Side-chain swaps in a nanobody against a carrier domain-containing protein

The target is a carrier domain-containing protein from a Caldilineaceae bacterium.

Target sequence: MATKDEISQVVLTTLAEKLDEWTIDHGELTLQTRLINELGLSSIDVVHVLMSINMQLNERLQYGNFMVTEQHKDDVPVEAIVDYIVTSLNEGEDAFLAA

Starting nanobody, numbered sequentially along the chain: QVQLVESGGGSVQAGGSLRLSCAASGVTGILVEEGWFRQAPGKQREFVAAILVSNGAAYYADSVKGRFTITRDNAKNTMYLQMDSLKPEDTAVYYCNAVVLEGFLKLKDYWGQGTQVTVSS

Here is the predicted structure of the unmutated complex.
């Protein structure tokens, strides 16, 4: 069973690694950090972060339902990514139908 | 419209090799990642391999690591799966998959029709 603490650590570590690779300055990363408005990431940057998390987890999450949910909010907090991955790994991606 | 066409499936004896191809056409967004999934009768579709289009980084299901290799010819929008040391457990319909970014946070998956791979003892 995937736990929120375990997935949070993977997501935050992976995000920090991508930001360093892209030479993007950042403060402390937390579950409340916003990828677009705070870190300046584009949609493709967000997708690359998600794909890098897949590689770290050795899991092929497709993120379709996640992206539909987040498209209407104009940004992506780290916690949204963590919650999606936890639910998806424990219950399957179809279980994440947030409305 | 995005179309994915698989080829290269067939029957081989255990220990043999096959090479699958997946040609993509009609892509208008940003092609982010391609991959292979497989489905054996009575089982759920499972991940096999994926390759990131931007840098060629690839990753594999544990059951195929060291035996399968995914590669991509960017000029042809064609992905390949080299399958070596095949086992009867690899018998399945193999589906190619493409992940395309088609707008602000609009990520969409596309799937091929599948190609049968059969590995005999």
């Amino acid at each position: 069973m995937a736990t929120k603490d375990e997935i949070s650590q993977v997501v935050l570590t992976t995000l920090a690694e991508k930001l360093d690779e892209w030479t993007i300055d950042h403060g402390e990363l937390t579950l409340q950090t916003r990828l677009i408005n705070e870190l300046g990431l584009s949609s493709i940057d967000v997708v690359h972060v998600l794909m890098s998390i897949n590689m770290q987890l050795n899991e092929r999450l497709q993120y379709g339902n996640f992206m539909v949910t987040e498209q209407h909010k104009d940004d992506v907090p780290v916690e949204a990514i963590v919650d999606y991955i936890v639910t998806s790994l424990n219950e399957g991606e179809d279980a994440f139908l947030a409305a | 419209q995005v179309q994915l066409v698989e080829s290269g499936g067939g029957s081989v004896q255990a220990g043999g090799s096959l090479r699958l191809s997946c040609a993509a056409s009609g892509v208008t967004g940003i092609l982010v990642e391609e991959g292979w999934f497989r489905q054996a009768p009575g089982k759920q579709r499972e991940f096999v391999a994926a390759i990131l289009v931007s840098n060629g980084a690839a990753y594999y299901a544990d059951s195929v690591k060291g035996r399968f290799t995914i590669t991509r010819d960017n000029a042809k929008n064609t992905m390949y799966l080299q399958m070596d040391s095949l086992k009867p457990e690899d018998t399945a319909v193999y589906y190619c998959n493409a992940v395309v970014l088609e707008g602000f946070l609009k990520l969409k998956d596309y799937w091929g029709q599948g190609t049968q791979v059969t590995v005999s003892s």

All structures and binding effects described here are predicted by computation, not measured.

What happens when the binder has tryptophan in place of Val99 and glycine in place of Lys106, both in CDR3?

Prediction: The variant is superior by the score and becomes the template, the design that further swaps build on. Val99 only grazes target Arg60, whereas tryptophan packs against target Met51, Arg60, Leu61, Gln62 and Tyr63 and hydrogen-bonds to Gln62. Position 106 stays marginal to the interface. The broad indole ring is the likelier cause, though the swaps are made together.

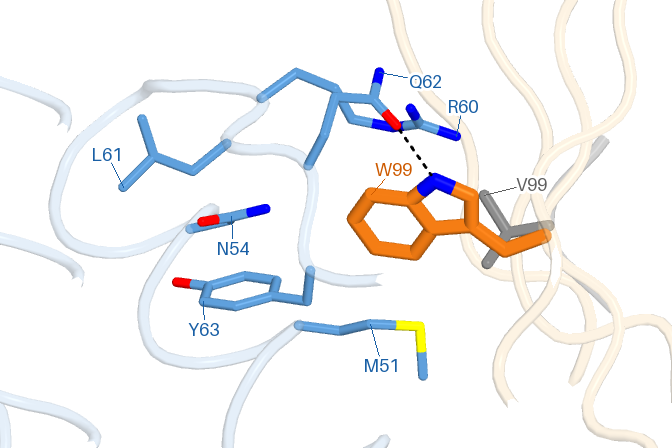
Tryptophan in place of Val99 near target Met51, Arg60 and Gln62, with the old side chain gray, the new one orange and target residues blue. Each close-up shows one of several predicted models, with close polar atoms joined by dashes; the text follows the consensus of the predictions, so the two can differ.

How does the binder fare with serine in place of Asp109 in CDR3?

Prediction: It is predicted to bind far worse, and no reliable complex emerges. Asp109 only brushes target Gln62 in the template, so its contacts do not explain the loss.

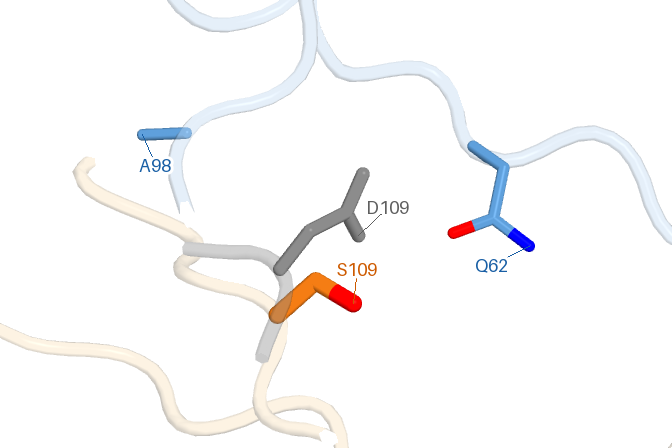
Serine in place of Asp109, with target Gln62 and Ala98.

What about aspartate in place of the binder's Leu107, also in CDR3?

Prediction: This variant is far inferior by the score, with no dependable binding mode. Leu107 rests on target Val47 and Met67. A carboxylate there would probably shed water without finding a polar partner.

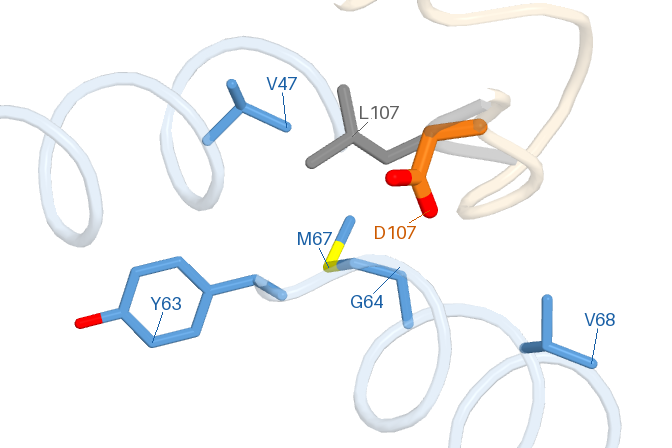
Aspartate in place of Leu107, with target Val47, Tyr63 and Met67.

What follows from serine in place of Leu105 in the binder's CDR3?

Prediction: Binding is predicted to be far worse, and the nanobody cannot be placed with confidence. Leu105 nestles among target Ile36, Ser43, Val46, Met67, Gln71 and Val76, its backbone hydrogen-bonded to Ser43. Small, polar serine presumably leaves this largely hydrophobic site unfilled.

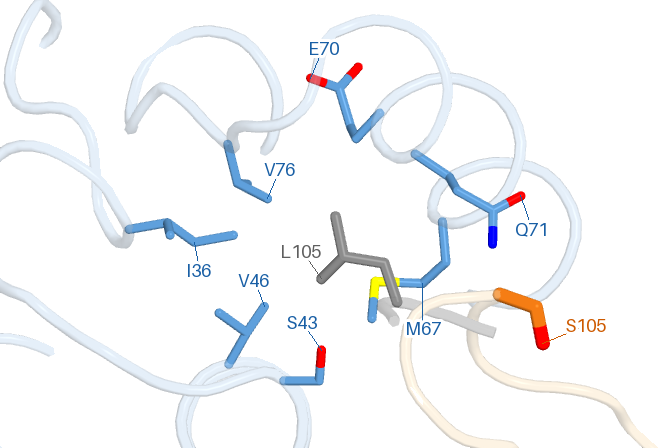
Serine in place of Leu105, laid onto the template's pose, with target Ile36, Val46, Met67 and Val76.

How does glycine in place of the binder's neighboring Phe104 compare?

Prediction: It is far inferior by the score. Phe104 lies against target Ile36, Gln71 and Asp74 and makes a backbone hydrogen bond to Gln71. Glycine has only a backbone bond to target Ser43, and binder Leu105 loses target Ile36. The ring may both cover the target and steady the loop.

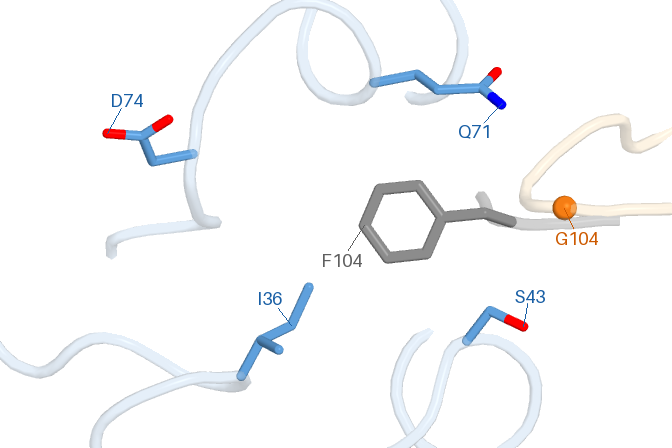
Glycine in place of Phe104, with target Ile36, Ser43, Gln71 and Asp74.

What if the binder has arginine in place of Phe104 and lysine in place of Leu105?

Prediction: The pair is predicted to bind far worse and yields no trustworthy pose. Target Glu70 and Asp74 are nearby, but positive charges seem a poor trade for packing on target Ile36, Val46 and Met67. The two effects cannot be separated.

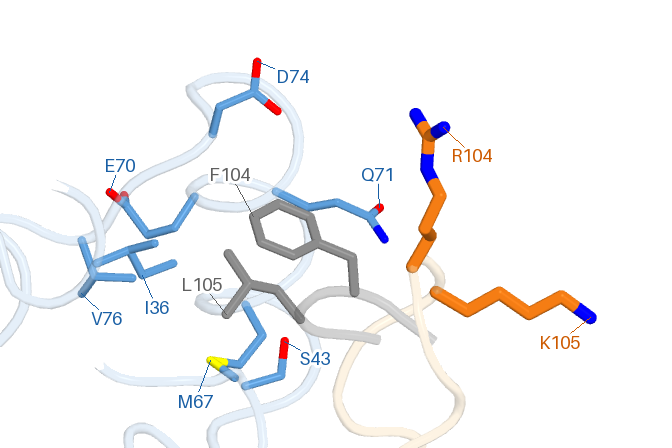
Arginine in place of Phe104 and lysine in place of Leu105, laid onto the template's pose, with target Ile36, Met67, Glu70 and Asp74.

What does leucine in place of the binder's Trp99 do?

Prediction: The score rates it far inferior. Leucine still meets target Met51 and Arg60 but loses Leu61, Gln62 and Tyr63, along with the hydrogen bond. Hydrophobic character alone appears insufficient, which supports a real contribution from tryptophan.

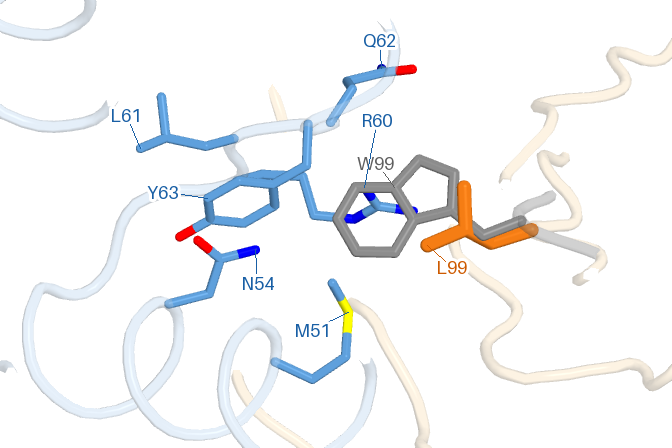
Leucine in place of Trp99, with target Met51, Arg60, Gln62 and Tyr63.

What is the effect of isoleucine in place of Leu52 in the binder's CDR2?

Prediction: The variant is predicted to bind better and takes over as the template. Leucine packs on target Met51, while isoleucine reaches Met55 as well. Branching closer to the backbone apparently fits these two methionines on the target helix more snugly.

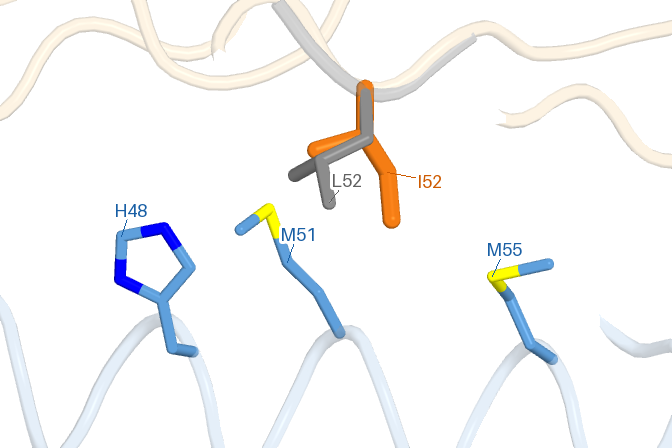
Isoleucine in place of Leu52, with target His48, Met51 and Met55.

How does the binder do with tyrosine in place of Ile30 in CDR1 and leucine in place of Ile52?

Prediction: It is far inferior by the score. Tyrosine packs on target Ile44, which Ile30 only skims, and hydrogen-bonds to target His48. However, Leu52 gives up target Met55, and binder Glu33 and Trp99 lose packing on target Arg60 and Tyr63, respectively. Leucine is already the weaker choice at 52, so tyrosine's share is uncertain.

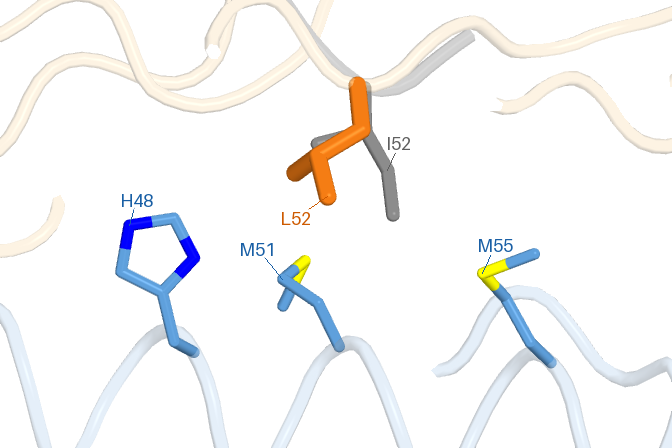
Leucine in place of Ile52, with target His48, Met51 and Met55.

What happens with aspartate in place of the binder's Trp99?

Prediction: The variant is predicted to bind worse. Aspartate forms a salt bridge with target Arg60 but loses the ring's packing on target Met51 and the stretch from Arg60 to Tyr63. One charge pair seems unable to repay that much surface.

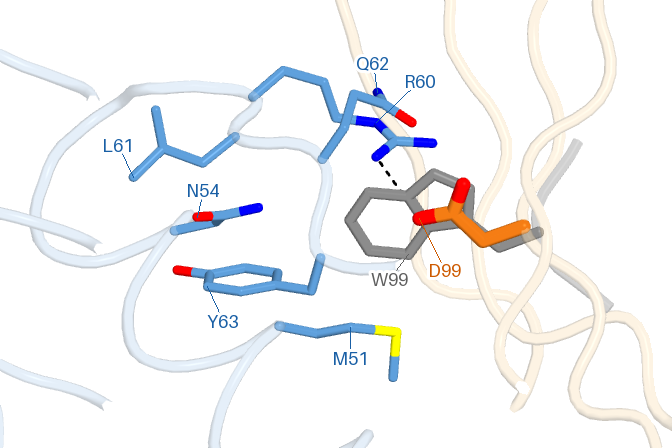
Aspartate in place of Trp99, with target Met51, Arg60 and Gln62.

How does methionine in place of the binder's Leu105 fare?

Prediction: It is inferior by the score. Methionine retains only target Met67 and Gln71 from leucine's many partners, and the backbone bond to target Ser43 disappears. Binder Phe104 also leaves target Ile36 and Asp74. The site seems to select for leucine's branched shape as well as its hydrophobicity.

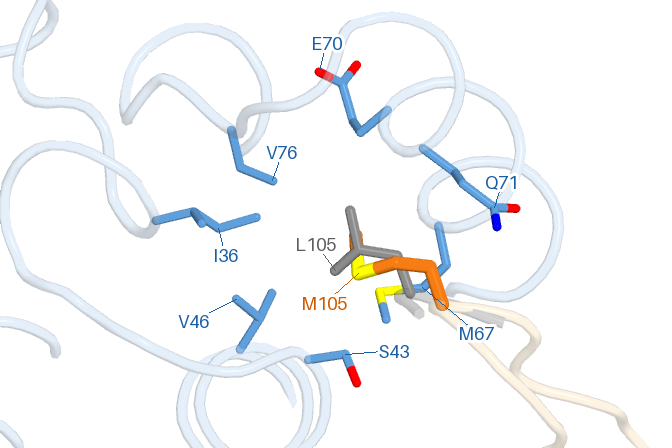
Methionine in place of Leu105, with target Ile36, Ser43, Met67 and Gln71.

What about serine in place of the binder's Trp99?

Prediction: Binding is predicted to be worse. Serine hydrogen-bonds to target Arg60, and binder Asn97 and Asp109 pick up contacts with target Gln62, but the ring's packing is gone. Serine and aspartate may cost less than leucine because they offer Arg60 a polar partner, although leucine was tried on an earlier template.

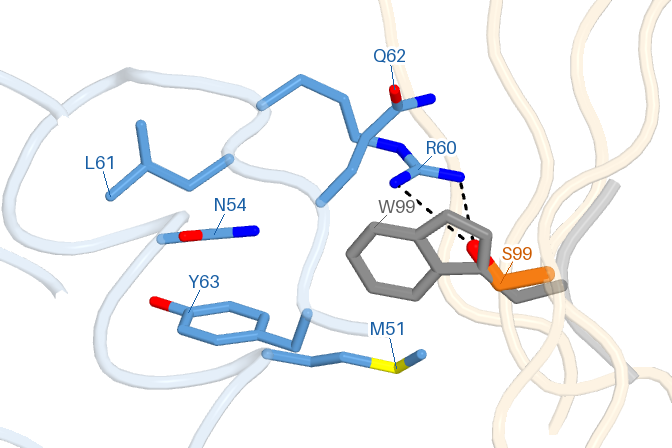
Serine in place of Trp99, with target Met51, Arg60 and Gln62.

What results from threonine in place of Tyr59 in the binder's CDR2, together with tyrosine in place of Leu105?

Prediction: This variant is far inferior by the score, and its placement is unreliable. Tyr59 covers target Asn54, Met55 and Arg60, probably beyond threonine's reach, while a rigid ring may crowd the site that holds Leu105. Either swap could be responsible.

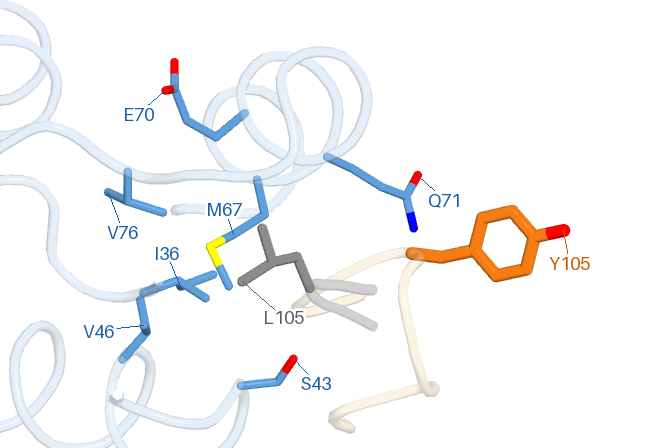
Tyrosine in place of Leu105, laid onto the template's pose, with target Ile36, Val46, Met67 and Val76.

What does phenylalanine in place of Val32 do in the binder's CDR1?

Prediction: It is predicted to bind far worse. The ring keeps valine's partners, target Val47 and Met51, and adds Ile44 and His48. Yet binder Trp99 loses its hydrogen bond to target Gln62, and binder Leu105 loses target Glu70. The stiff, bulky side chain may nudge CDR3 out of position.

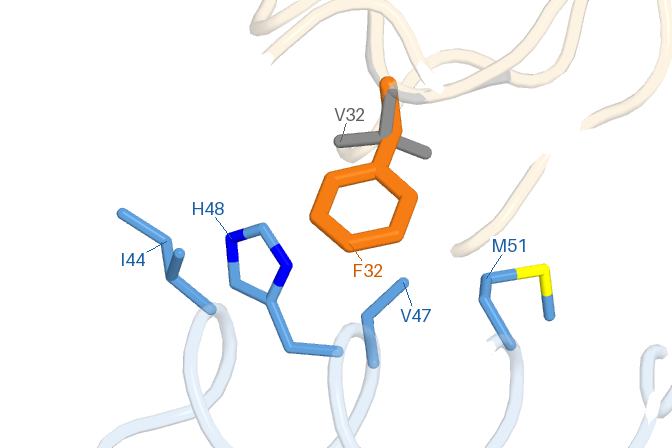
Phenylalanine in place of Val32, with target Ile44, Val47, His48 and Met51.

How does leucine in place of the binder's Phe104 compare?

Prediction: By the score it is far inferior. Leucine loses target Ile36 and Asp74 and only grazes Ser43 and Gln71. Binder Leu105 also loses target Ser43 and Val46, including its backbone bond. As with glycine, the ring appears necessary to seat its neighbor.

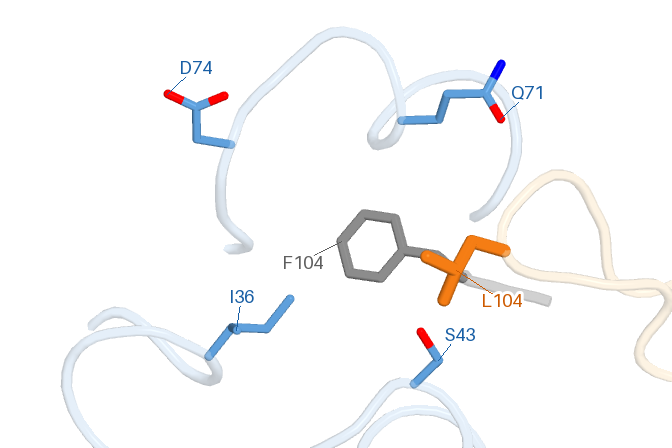
Leucine in place of Phe104, with target Ile36, Ser43, Gln71 and Asp74.

What follows from isoleucine in place of Glu33 in the binder's CDR1?

Prediction: Far worse binding is predicted, with no convincing complex. Glu33 packs on target Met51 and Arg60 and forms a salt bridge with that arginine. Isoleucine offers nothing to balance the positive charge, which likely explains the loss.

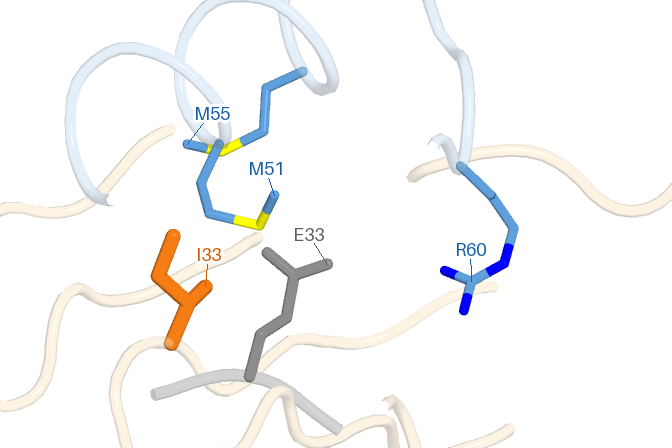
Isoleucine in place of Glu33, with target Met51, Met55 and Arg60.

What if the binder's CDR3 has leucine in place of Asn97 and tyrosine in place of Phe104?

Prediction: The combination is far inferior by the score and has no well-defined pose. Leucine cannot reproduce Asn97's hydrogen bond to target Arg60, and tyrosine adds a hydroxyl to the ring that packs on target Ile36 and Asp74. Neither swap is tried alone, so the cause stays open.

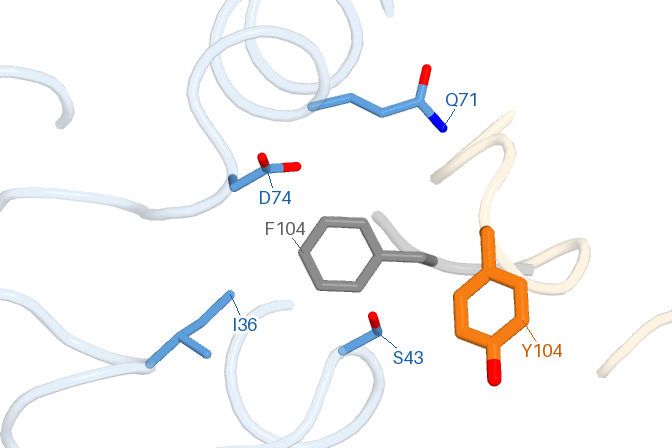
Tyrosine in place of Phe104, laid onto the template's pose, with target Ile36, Gln71 and Asp74.

What is the effect of methionine in place of the binder's Val32?

Prediction: The variant is predicted to bind better and becomes the template. Methionine keeps target Val47 and Met51 and adds His48, while binder Ile30 settles onto target Ile44. Binder Trp99 loses target Leu61 but keeps its hydrogen bond. A flexible chain probably fills this space without the disturbance phenylalanine causes.

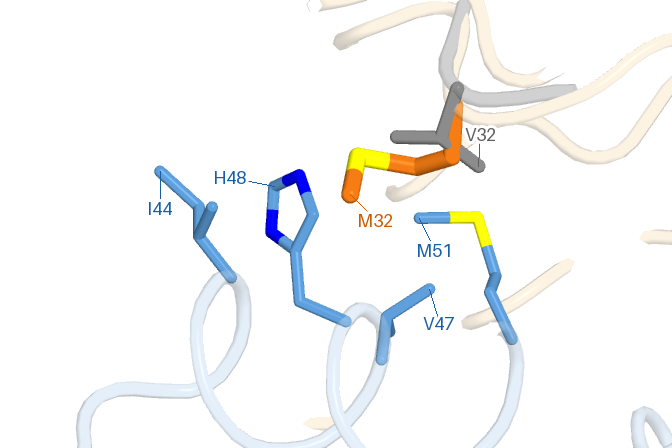
Methionine in place of Val32, with target Ile44, Val47, His48 and Met51.

How does the binder fare with aspartate in place of Ile30 and arginine in place of Leu105?

Prediction: It is far inferior by the score. Aspartate scarcely reaches target Ile44, and arginine abandons leucine's site, only brushing target Val68. Binder Phe104 loses its packing, and binder Ser54 its hydrogen bond to target His48. Both swaps put charge where nonpolar packing was, and either could contribute.

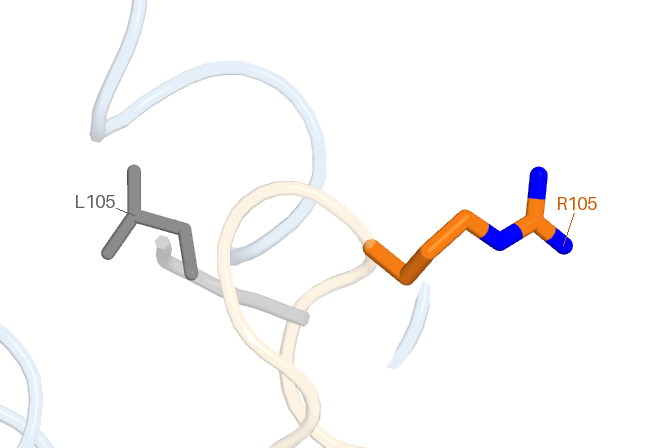
Arginine in place of Leu105, with the old binder laid onto the new pose and no target residue close enough to draw.

The best design overall carries Met32, Ile52, Trp99 and Gly106. It is predicted to bind far better than the starting nanobody, with a confidently modelled interface.

Final sequence: QVQLVESGGGSVQAGGSLRLSCAASGVTGILMEEGWFRQAPGKQREFVAAIIVSNGAAYYADSVKGRFTITRDNAKNTMYLQMDSLKPEDTAVYYCNAWVLEGFLGLKDYWGQGTQVTVSS

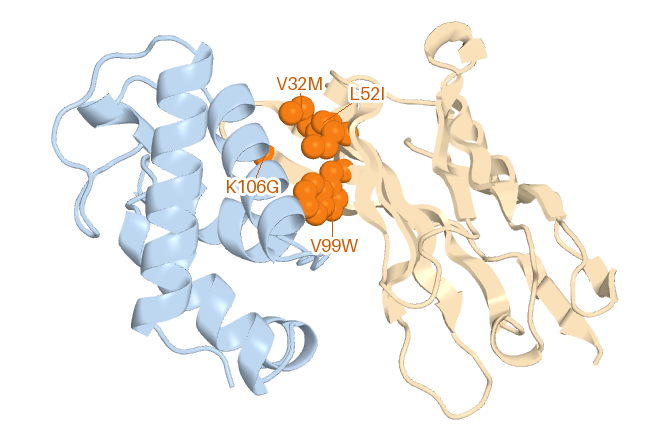
The whole final complex, with the target pale blue, the binder pale orange and the side chains that differ from the start as orange spheres.

The predictions favor well-fitted hydrophobic side chains against the target's helices. In the binder's CDR3, that means phenylalanine at 104 against target Ile36, leucine at 105 among target Val46, Met67 and Val76, and leucine at 107 on target Val47 and Met67. Flexible methionine at binder position 32 and branched isoleucine at 52 suit the face around target Met51.

At the target loop bearing Arg60, the predictions favor broad packing combined with polar partners: binder Trp99 for coverage and a hydrogen bond to target Gln62, and binder Glu33 for the salt bridge. Binder Asp109 is also worth keeping, despite its slight contact. The changes to avoid are charged or small residues at the hydrophobic anchors, loss of the rings at 99 and 104, and phenylalanine at 32, where added local contact comes with losses elsewhere.